User: The target is fungal NADH dehydrogenase [ubiquinone] 1 beta subcomplex subunit 7.

Target sequence: MSVPATQATESEMAKARLPIEYRDVCSKMLISLNKCRGETFYLPWKCENERHEYEKCQYDDFKRRAAAKKAQDEE

Starting antibody Fv, with heavy (HC) and light (LC) chains each numbered sequentially: VH: QVQLVESGGGVAQPGRSLRLSCAASGFSLTDDMMHWVRQAPGKGLEWVAGIFVLIPFTYYTDSVKGRFTISRDNSRSTLYLDINSLRAEDTAVYYCARTDLWSPFDALDLWGLGTLVTVSS VL: DIQVTQSPSSLSAFVGDRVTITCRASQGIGFSLNWYQQKPGRAPKLLISSAFIPQRGVPSRFTASGSGTHFTLTISSLQPEDFATYYCQQGKKQPHKAFGGGTKVDIK

Folding the sequences together gives this model.
């Protein structure tokens, strides 16, 4: 299967020093979010769009995995 | 082991002052945003104050503005809440809590044990 | 300001029951809702972040869902250790960490 557009390359994840638990299909969105957060001093009202895109990616991935599990259980 | 421990609570008269402390261990204060949350006896949770990671920008709920001051001392790994002009409605258990810097979620993922402040005449 | 309202304010249920707690926001907050558990005499503990993401170590019987203005926390098979008060908290309008009024869950 192809790598989703939302997933960073291994090189990008290593350069960003992402912890292992965040190295998933949404890792590119997280790198973008963390860059924005750092540039805005982690002010909680900043980076709302980047946070939304990351959360949406995580939600879509959650739904995809839930649908796959349901299909597997029905067989 | 990651831990937050509050101290400095006690009984005080209205109009007096107290300093609450929150000692952090097992993590770096530069990795977190820190908060105080209080809970009056038998009541729900109320966020009180927060302090941001990279700059000393602070924010307060309206009922405590001008009376409470949040601060931190990174060299001592300690968060403070200075409570001035105490009122009876400030009676509560005070918790310190954190938002992990590396977590993309804006949630309070670590809480201290709490310290009780009782304001009585 | 964004208000969050929990229902019910309390409930009682038998061990093994399915219970659902609801949180409603006064305006759309996307996924920015967190759930906390507070056992009697203890500090709160984060259970769920971003409406659906369980924290490490949270038992699988705890699930959550929702977006926008309507959110739920479900305990699929209630256990004696789940006796607690549960709080939702909106994270959209910062820096205020507005909490719901709480839902007390009694076992029986």

Reply: All structures and effects here come from computer prediction, with nothing measured in a lab.

User: In what direction, if any, would HC P104D and F105H with LC F31V and P95R move binding? HC Pro104 contacts target Leu30, Leu33, Arg51 and Tyr54, and HC Phe105 shares Tyr54. LC Phe31 lies against target Glu55 and Tyr59, while LC Pro95 has no steady partner.

Reply: Downward, by prediction, with no reliable pose. A charged aspartate may suit the leucine patch poorly, but no single mutation can be blamed.

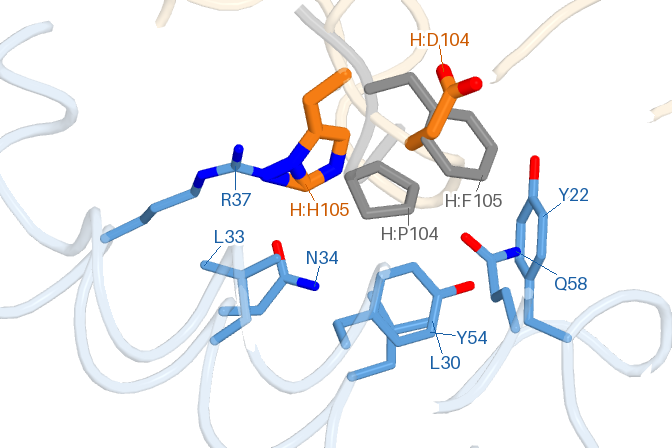
HC P104D and F105H near target Leu30, Leu33 and Tyr54, with old side chains gray, new ones orange and target residues blue. These views use one predicted model apiece and draw its polar contacts as dashes; the text goes by what most predictions agree on, which may be fewer bonds.

User: What's the verdict on HC L54Y and W102R with LC F31L and P95R? HC Leu54 rests on target Phe41 and Tyr42, and HC Trp102 on target Leu18, Pro19 and Asn34.

Reply: Unfavourable, with weaker predicted binding and no convincing placement. Trading tryptophan's broad ring for a charge could cost packing, though the other mutations may contribute.

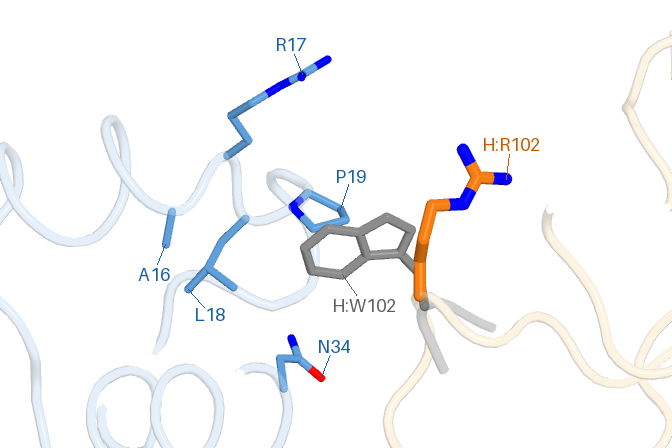
HC W102R near target Leu18, Pro19 and Asn34.

User: Would LC F31K, replacing the ring against target Glu55 and Tyr59, be preferred over the parent sequence?

Reply: No; neither is predicted to bind better. The lysine finds no lasting partner, even in Glu55, while HC Trp102 picks up target Leu30. The ring appears dispensable.

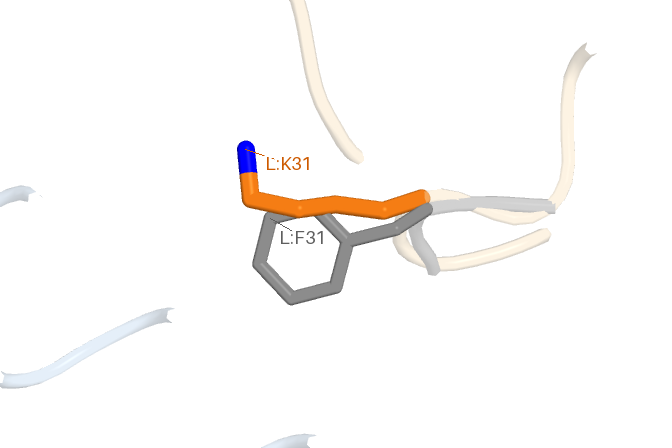
LC F31K, with the old binder laid onto the new pose and no target residue close enough to draw.

User: Is the effect of LC F31V alone, at that same site, positive, negative or null?

Reply: Strongly positive for predicted affinity, so this becomes the parent sequence. Valine keeps the contact with target Glu55. HC Trp102 gains a backbone hydrogen bond to target Asn34, HC Phe105 reaches target Arg51, and LC Ser65 meets target Phe62. Since lysine brings no benefit, removing the ring seems insufficient; a compact nonpolar group may let the surrounding loops settle.

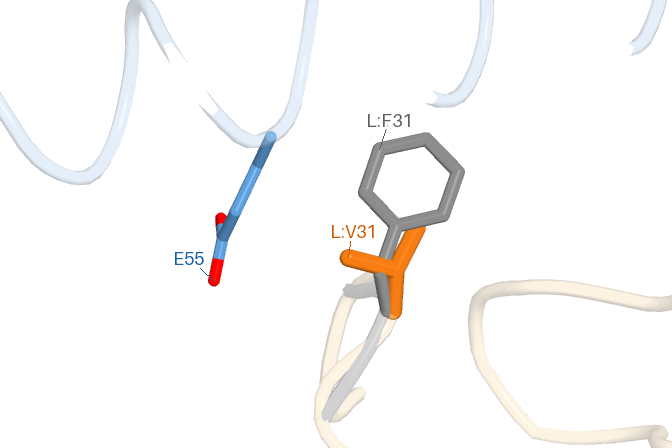
LC F31V beside target Glu55, with the old binder laid onto the new pose.

User: Which way would HC L101F with LC I53Y move binding? HC Leu101 touches target Tyr42 and hydrogen-bonds through its backbone to target Arg37. LC Ile53 sits against target Glu21 and Tyr22.

Reply: Sharply downward in the prediction, leaving no trustworthy pose. Both mutations replace aliphatic side chains with larger rings, so either might crowd the interface.

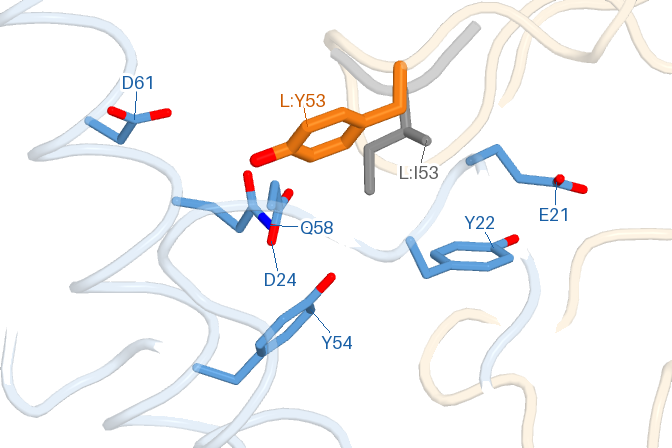
LC I53Y near target Glu21 and Tyr22, with the variant laid onto the parent's pose.

User: What's the verdict on LC K93G? This lysine has no steady target contact.

Reply: Neutral. Predicted binding is about unchanged, and glycine has no partner either. LC Lys92 loses its salt bridge to target Glu55 while LC Phe52 gains target Tyr59, changes that may offset each other.

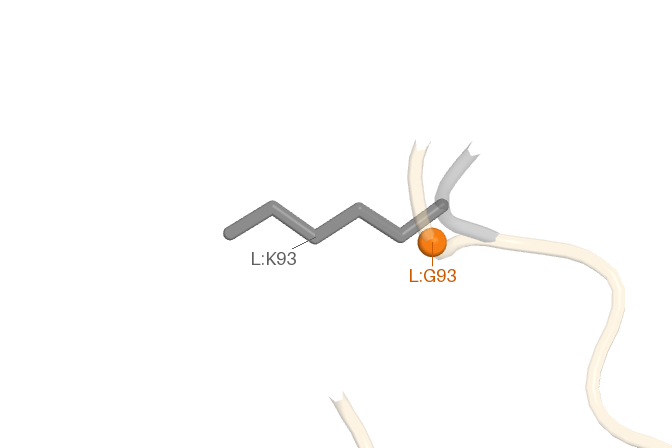
LC K93G, with no target residue close enough to draw.

User: Would HC I55L be preferred over the parent sequence? The isoleucine leans on target Phe41.

Reply: No; their predicted binding is similar. Leucine covers the same ring, suggesting that either nonpolar shape serves here.

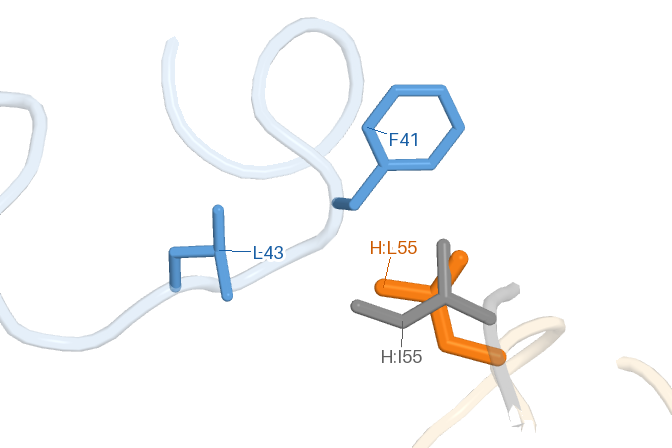
HC I55L beside target Phe41 and Leu43.

User: Is the effect of HC L54P, L101I, S103A and P104T positive, negative or null? On the target, Leu54 meets Phe41, Leu101 meets Arg37 and Tyr42, and Ser103 grazes Tyr22 and Arg37. Pro104 contacts the target's Leu30, Leu33, Arg37, Arg51 and Tyr54.

Reply: Strongly negative for modelled affinity, with no dependable pose. Altering so much of CDR-H3, the third HC binding loop, may disturb its shape, although the new proline in CDR-H2 could also interfere.

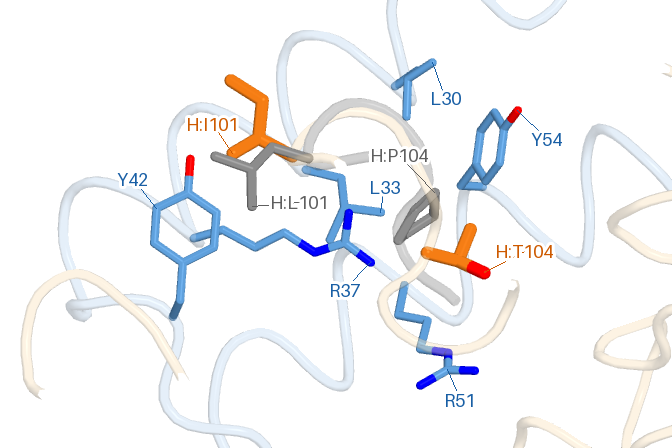
HC P104T and L101I near target Leu30, Leu33, Arg37 and Tyr42.

User: Where would HC V53N and F105Y with LC G30S and S49Q move binding? HC Val53 touches target Tyr42, and HC Phe105 touches target Arg51, Tyr54 and Glu55. LC Gly30 has no stable contact, and LC Ser49 hydrogen-bonds to target Tyr22.

Reply: Nowhere; predicted binding stays put. HC Tyr105 and LC Ser30 hydrogen-bond to target Glu55, LC Gln49 keeps the Tyr22 bond, and HC Asp106 pairs with target Arg37. However, HC Asn53 only brushes Tyr42, and other contacts with target Leu30, Asn34 and Pro44 are lost. The polar gains plausibly just balance the losses.

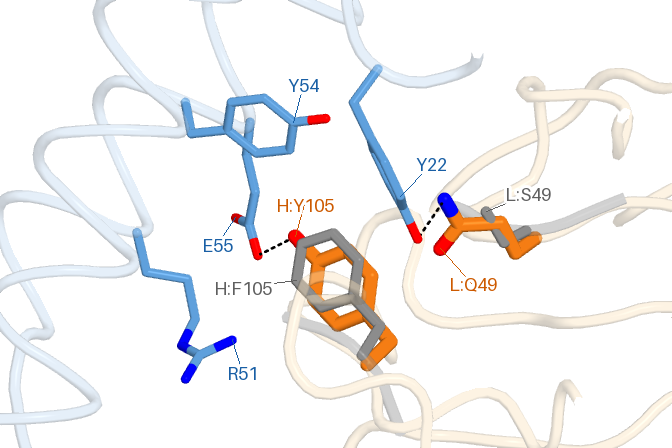
HC F105Y and LC S49Q near target Tyr22, Arg51, Tyr54 and Glu55.

User: What's the verdict on HC F52D, I55T and W102A with LC R56A? HC Phe52 covers target Tyr42, Leu43 and Pro44, and HC Ile55 covers target Phe41. HC Trp102 spans target Arg17, Leu18, Pro19 and Tyr22 and bonds to Asn34. LC Arg56 forms a salt bridge with target Glu21.

Reply: Very unfavourable, with much weaker predicted binding and no credible pose. Removing so much nonpolar surface along with a charge pair probably leaves too little to hold the target.

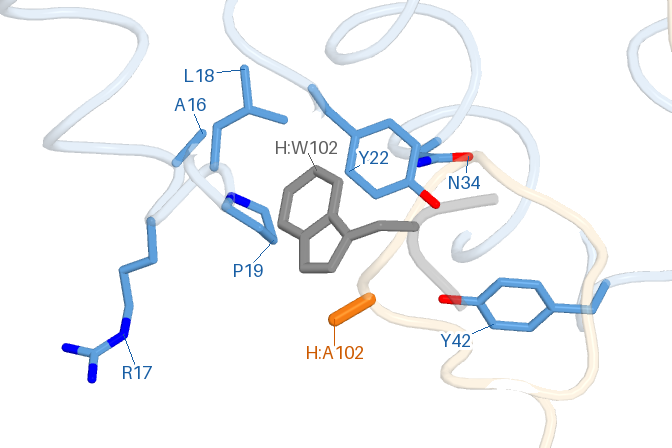
HC W102A near target Leu18, Pro19, Tyr22 and Asn34, with the variant laid onto the parent's pose.

User: Would HC F52Y, P56G and W102F with LC I53L be preferred? HC Phe52 and Trp102 have the contacts just described, HC Pro56 has no steady ones, and LC Ile53 meets target Glu21 and Tyr22.

Reply: No, the parent sequence is predicted to bind far better, and the variant has no well-defined placement. The swaps are mostly conservative, but glycine could loosen CDR-H2. The contacts don't identify a cause.

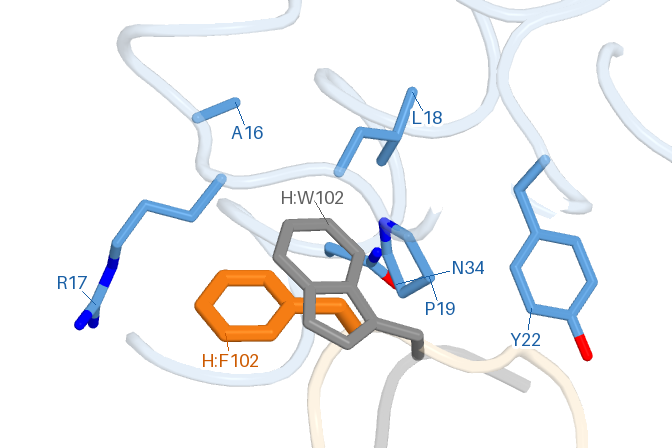
HC W102F near target Leu18, Pro19, Tyr22 and Asn34.

User: Is the effect of HC P104N alone positive, negative or null? The proline nestles among target Leu30, Leu33, Arg37 and Tyr54, with a backbone hydrogen bond to Arg51.

Reply: Strongly negative for predicted affinity; no reliable pose remains. Proline likely both stiffens the loop and fills a largely nonpolar patch, which asparagine would do poorly. That also fits the losses in the variants containing aspartate or threonine here.

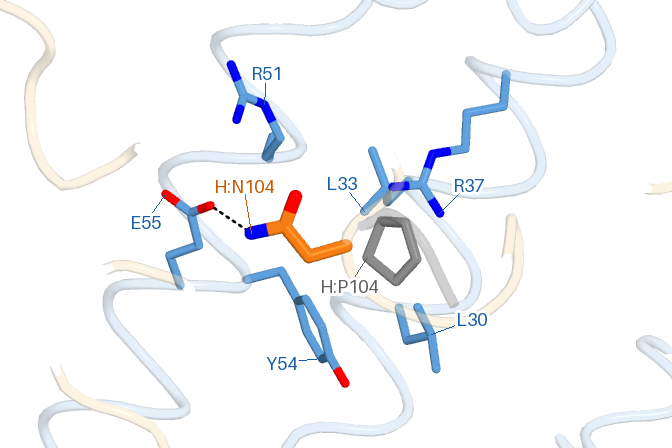
HC P104N among target Leu30, Leu33, Arg37, Arg51 and Tyr54.

User: In what direction would HC W102Y with LC I29K move binding? HC Trp102 spans the target's Arg17 to Pro19, Tyr22 and Asn34, while LC Ile29 just grazes target Glu55.

Reply: Steeply downward, by prediction. The tyrosine retains only Arg17 and Pro19, and the lysine finds no partner. Hydrogen bonds from HC Asp100 to target Tyr22 and LC Ser32 to target Glu55 disappear, despite new contacts elsewhere. Either the smaller ring or a charge unsettling CDR-L1 could be responsible.

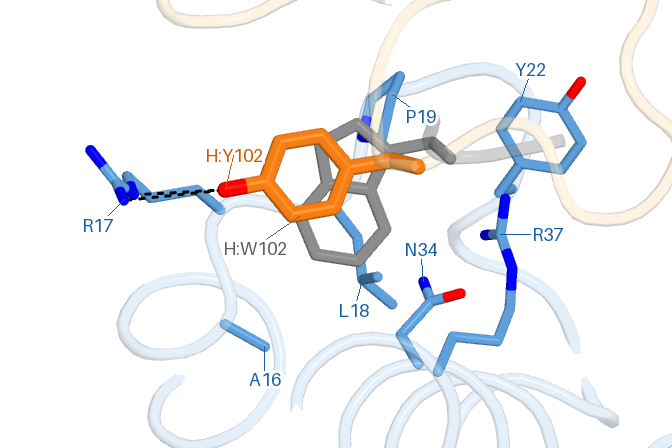
HC W102Y near target Arg17, Pro19, Tyr22 and Asn34.

User: What's the verdict on LC V31H with K92D? Both old residues engage target Glu55, the valine by packing and the lysine by a salt bridge.

Reply: Neutral, with similar predicted binding. Histidine still touches Glu55, while aspartate only skims target Pro44. The salt bridge seems expendable, unless histidine compensates for it.

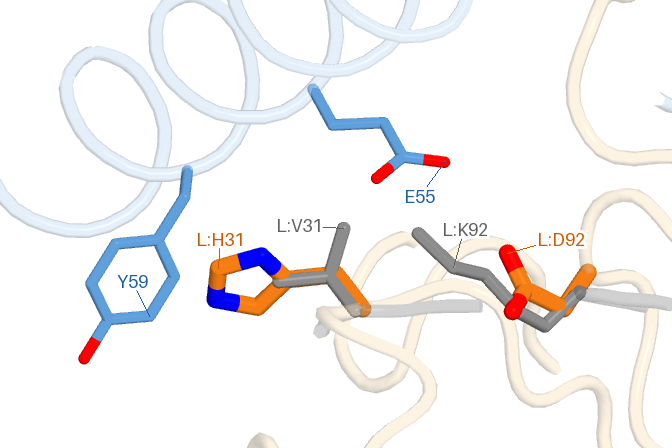
LC V31H and K92D near target Glu55 and Tyr59, with the old binder laid onto the new pose.

User: Would HC I55L and W102F with LC F52I and K92D be preferred? HC Ile55 touches target Phe41, and HC Trp102 occupies the site around target Pro19. LC Phe52 meets target Gln58 and Phe62, and LC Lys92 pairs with target Glu55.

Reply: Yes, it is predicted to bind better and becomes the parent sequence. The pose shifts, bringing HC Leu55 to target Leu43, HC Phe102 to target Tyr42, and LC Ile52 to target Tyr59, Phe62 and Lys63. LC Asp92 forms a salt bridge with target Arg51 and hydrogen-bonds to His52, while LC Ser50 bonds to target Glu55. I55L, W102F and K92D have each appeared without a gain, so the benefit may come from F52I or from the combination.

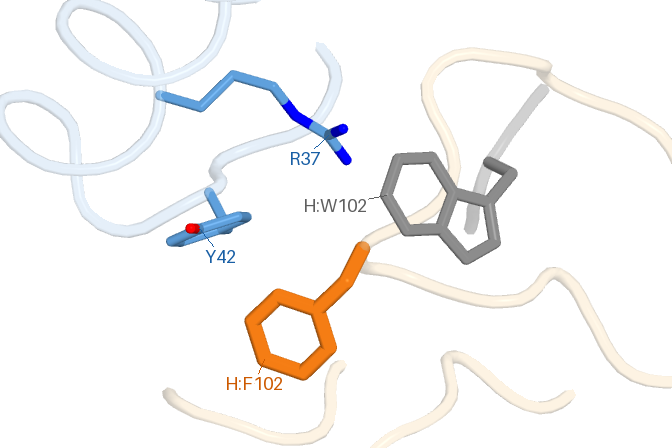
HC W102F near target Arg37 and Tyr42, with the old binder laid onto the new pose.

User: Is the effect of LC I52L positive, negative or null? The isoleucine lies against target Tyr59, Phe62 and Lys63.

Reply: Strongly negative for computed affinity. Leucine touches the same residues, but the hydrogen bond from LC Ser50 to target Glu55 is lost. Isoleucine branches closer to the backbone and may position the loop better, though the contacts hardly explain so large a drop.

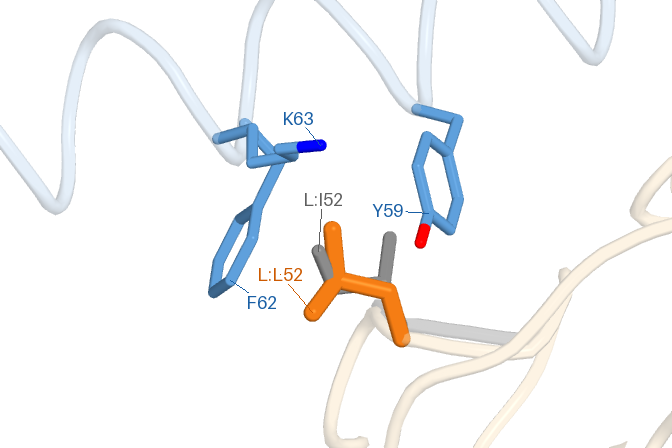
LC I52L against target Tyr59, Phe62 and Lys63.

User: Which way would HC V53G with LC K93G move binding? In this pose, HC Val53 has no steady partner and LC Lys93 forms a salt bridge with target Glu48.

Reply: Upward, by prediction, making this the parent sequence. LC Gly93 forms a backbone-to-backbone hydrogen bond with target Trp45. HC Gly53 lightly touches target Phe41 to Leu43, and neighbouring HC Leu54 bonds backbone to backbone with Phe41. The glycines may let both loops approach more closely. K93G alone is neutral in the earlier pose, so the credit can't be divided.

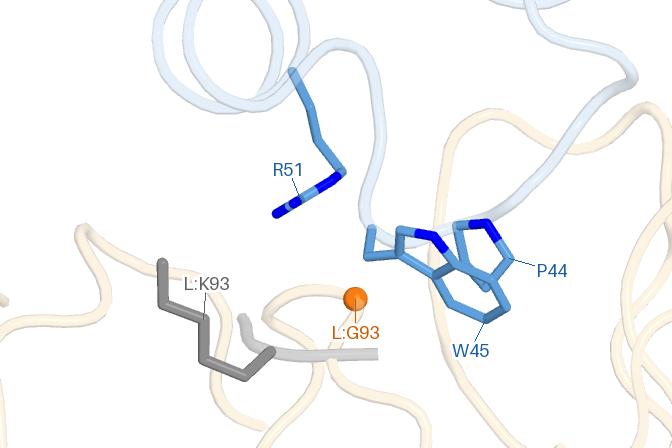
LC K93G near target Pro44, Trp45 and Arg51, with the old binder laid onto the new pose.

User: What's the verdict on HC G53R, replacing the glycine that skims target Phe41, Tyr42 and Leu43?

Reply: Very unfavourable, with much weaker predicted binding. Arginine reaches Tyr42, but the backbone bond between HC Leu54 and Phe41 goes, as does packing on target Pro44 and Trp45. Its bulk probably prevents the close approach that glycine allows.

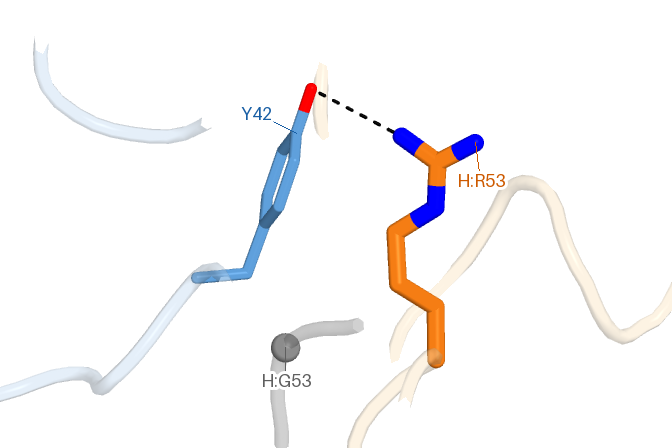
HC G53R beside target Tyr42, with the old binder laid onto the new pose.

User: Which design is best overall?

Reply: The one carrying HC V53G, I55L and W102F with LC F31V, F52I, K92D and K93G. It has a confidently modelled interface and is predicted to bind far better than the start.

Its sequence: VH: QVQLVESGGGVAQPGRSLRLSCAASGFSLTDDMMHWVRQAPGKGLEWVAGIFGLLPFTYYTDSVKGRFTISRDNSRSTLYLDINSLRAEDTAVYYCARTDLFSPFDALDLWGLGTLVTVSS VL: DIQVTQSPSSLSAFVGDRVTITCRASQGIGVSLNWYQQKPGRAPKLLISSAIIPQRGVPSRFTASGSGTHFTLTISSLQPEDFATYYCQQGDGQPHKAFGGGTKVDIK

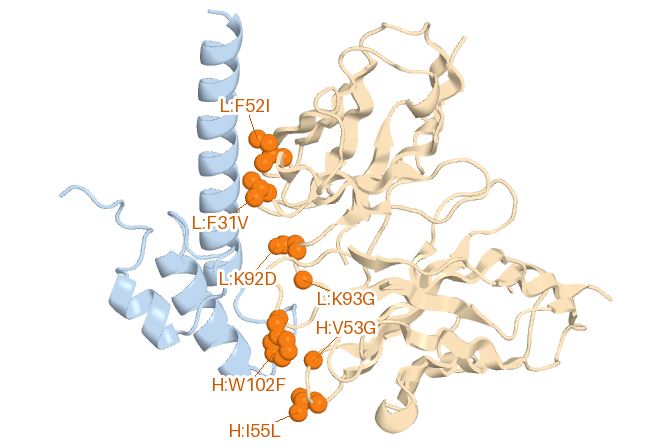
The whole final complex, with the target pale blue, the binder pale orange and side chains that differ from the start as orange spheres.

User: What does this target want from a binder?

Reply: The predictions favour nonpolar cover for the target loop from Phe41 to Trp45, supplied by HC Phe52, Leu54, Leu55, Phe57, Leu101 and Phe102. Glycines at HC 53 and LC 93 together appear to permit backbone hydrogen bonds to that loop.

On the target's helices, they favour proline at HC 104 against Leu30 and Tyr54, with nearby HC backbone bonds to Arg37. Compact valine at LC 31 suits target Glu55 and Tyr59, and isoleucine at LC 52 suits target Tyr59, Phe62 and Lys63. In the final pose, LC Asp92 complements target Arg51 and His52, while LC Ser32 and Ser50 bond to target Glu55.

They argue against polar replacements for HC Pro104, arginine at HC 53, leucine at LC 52, and stripping several nonpolar contacts at once. Extra hydrogen bonds bring no assured predicted gain when other contacts are lost.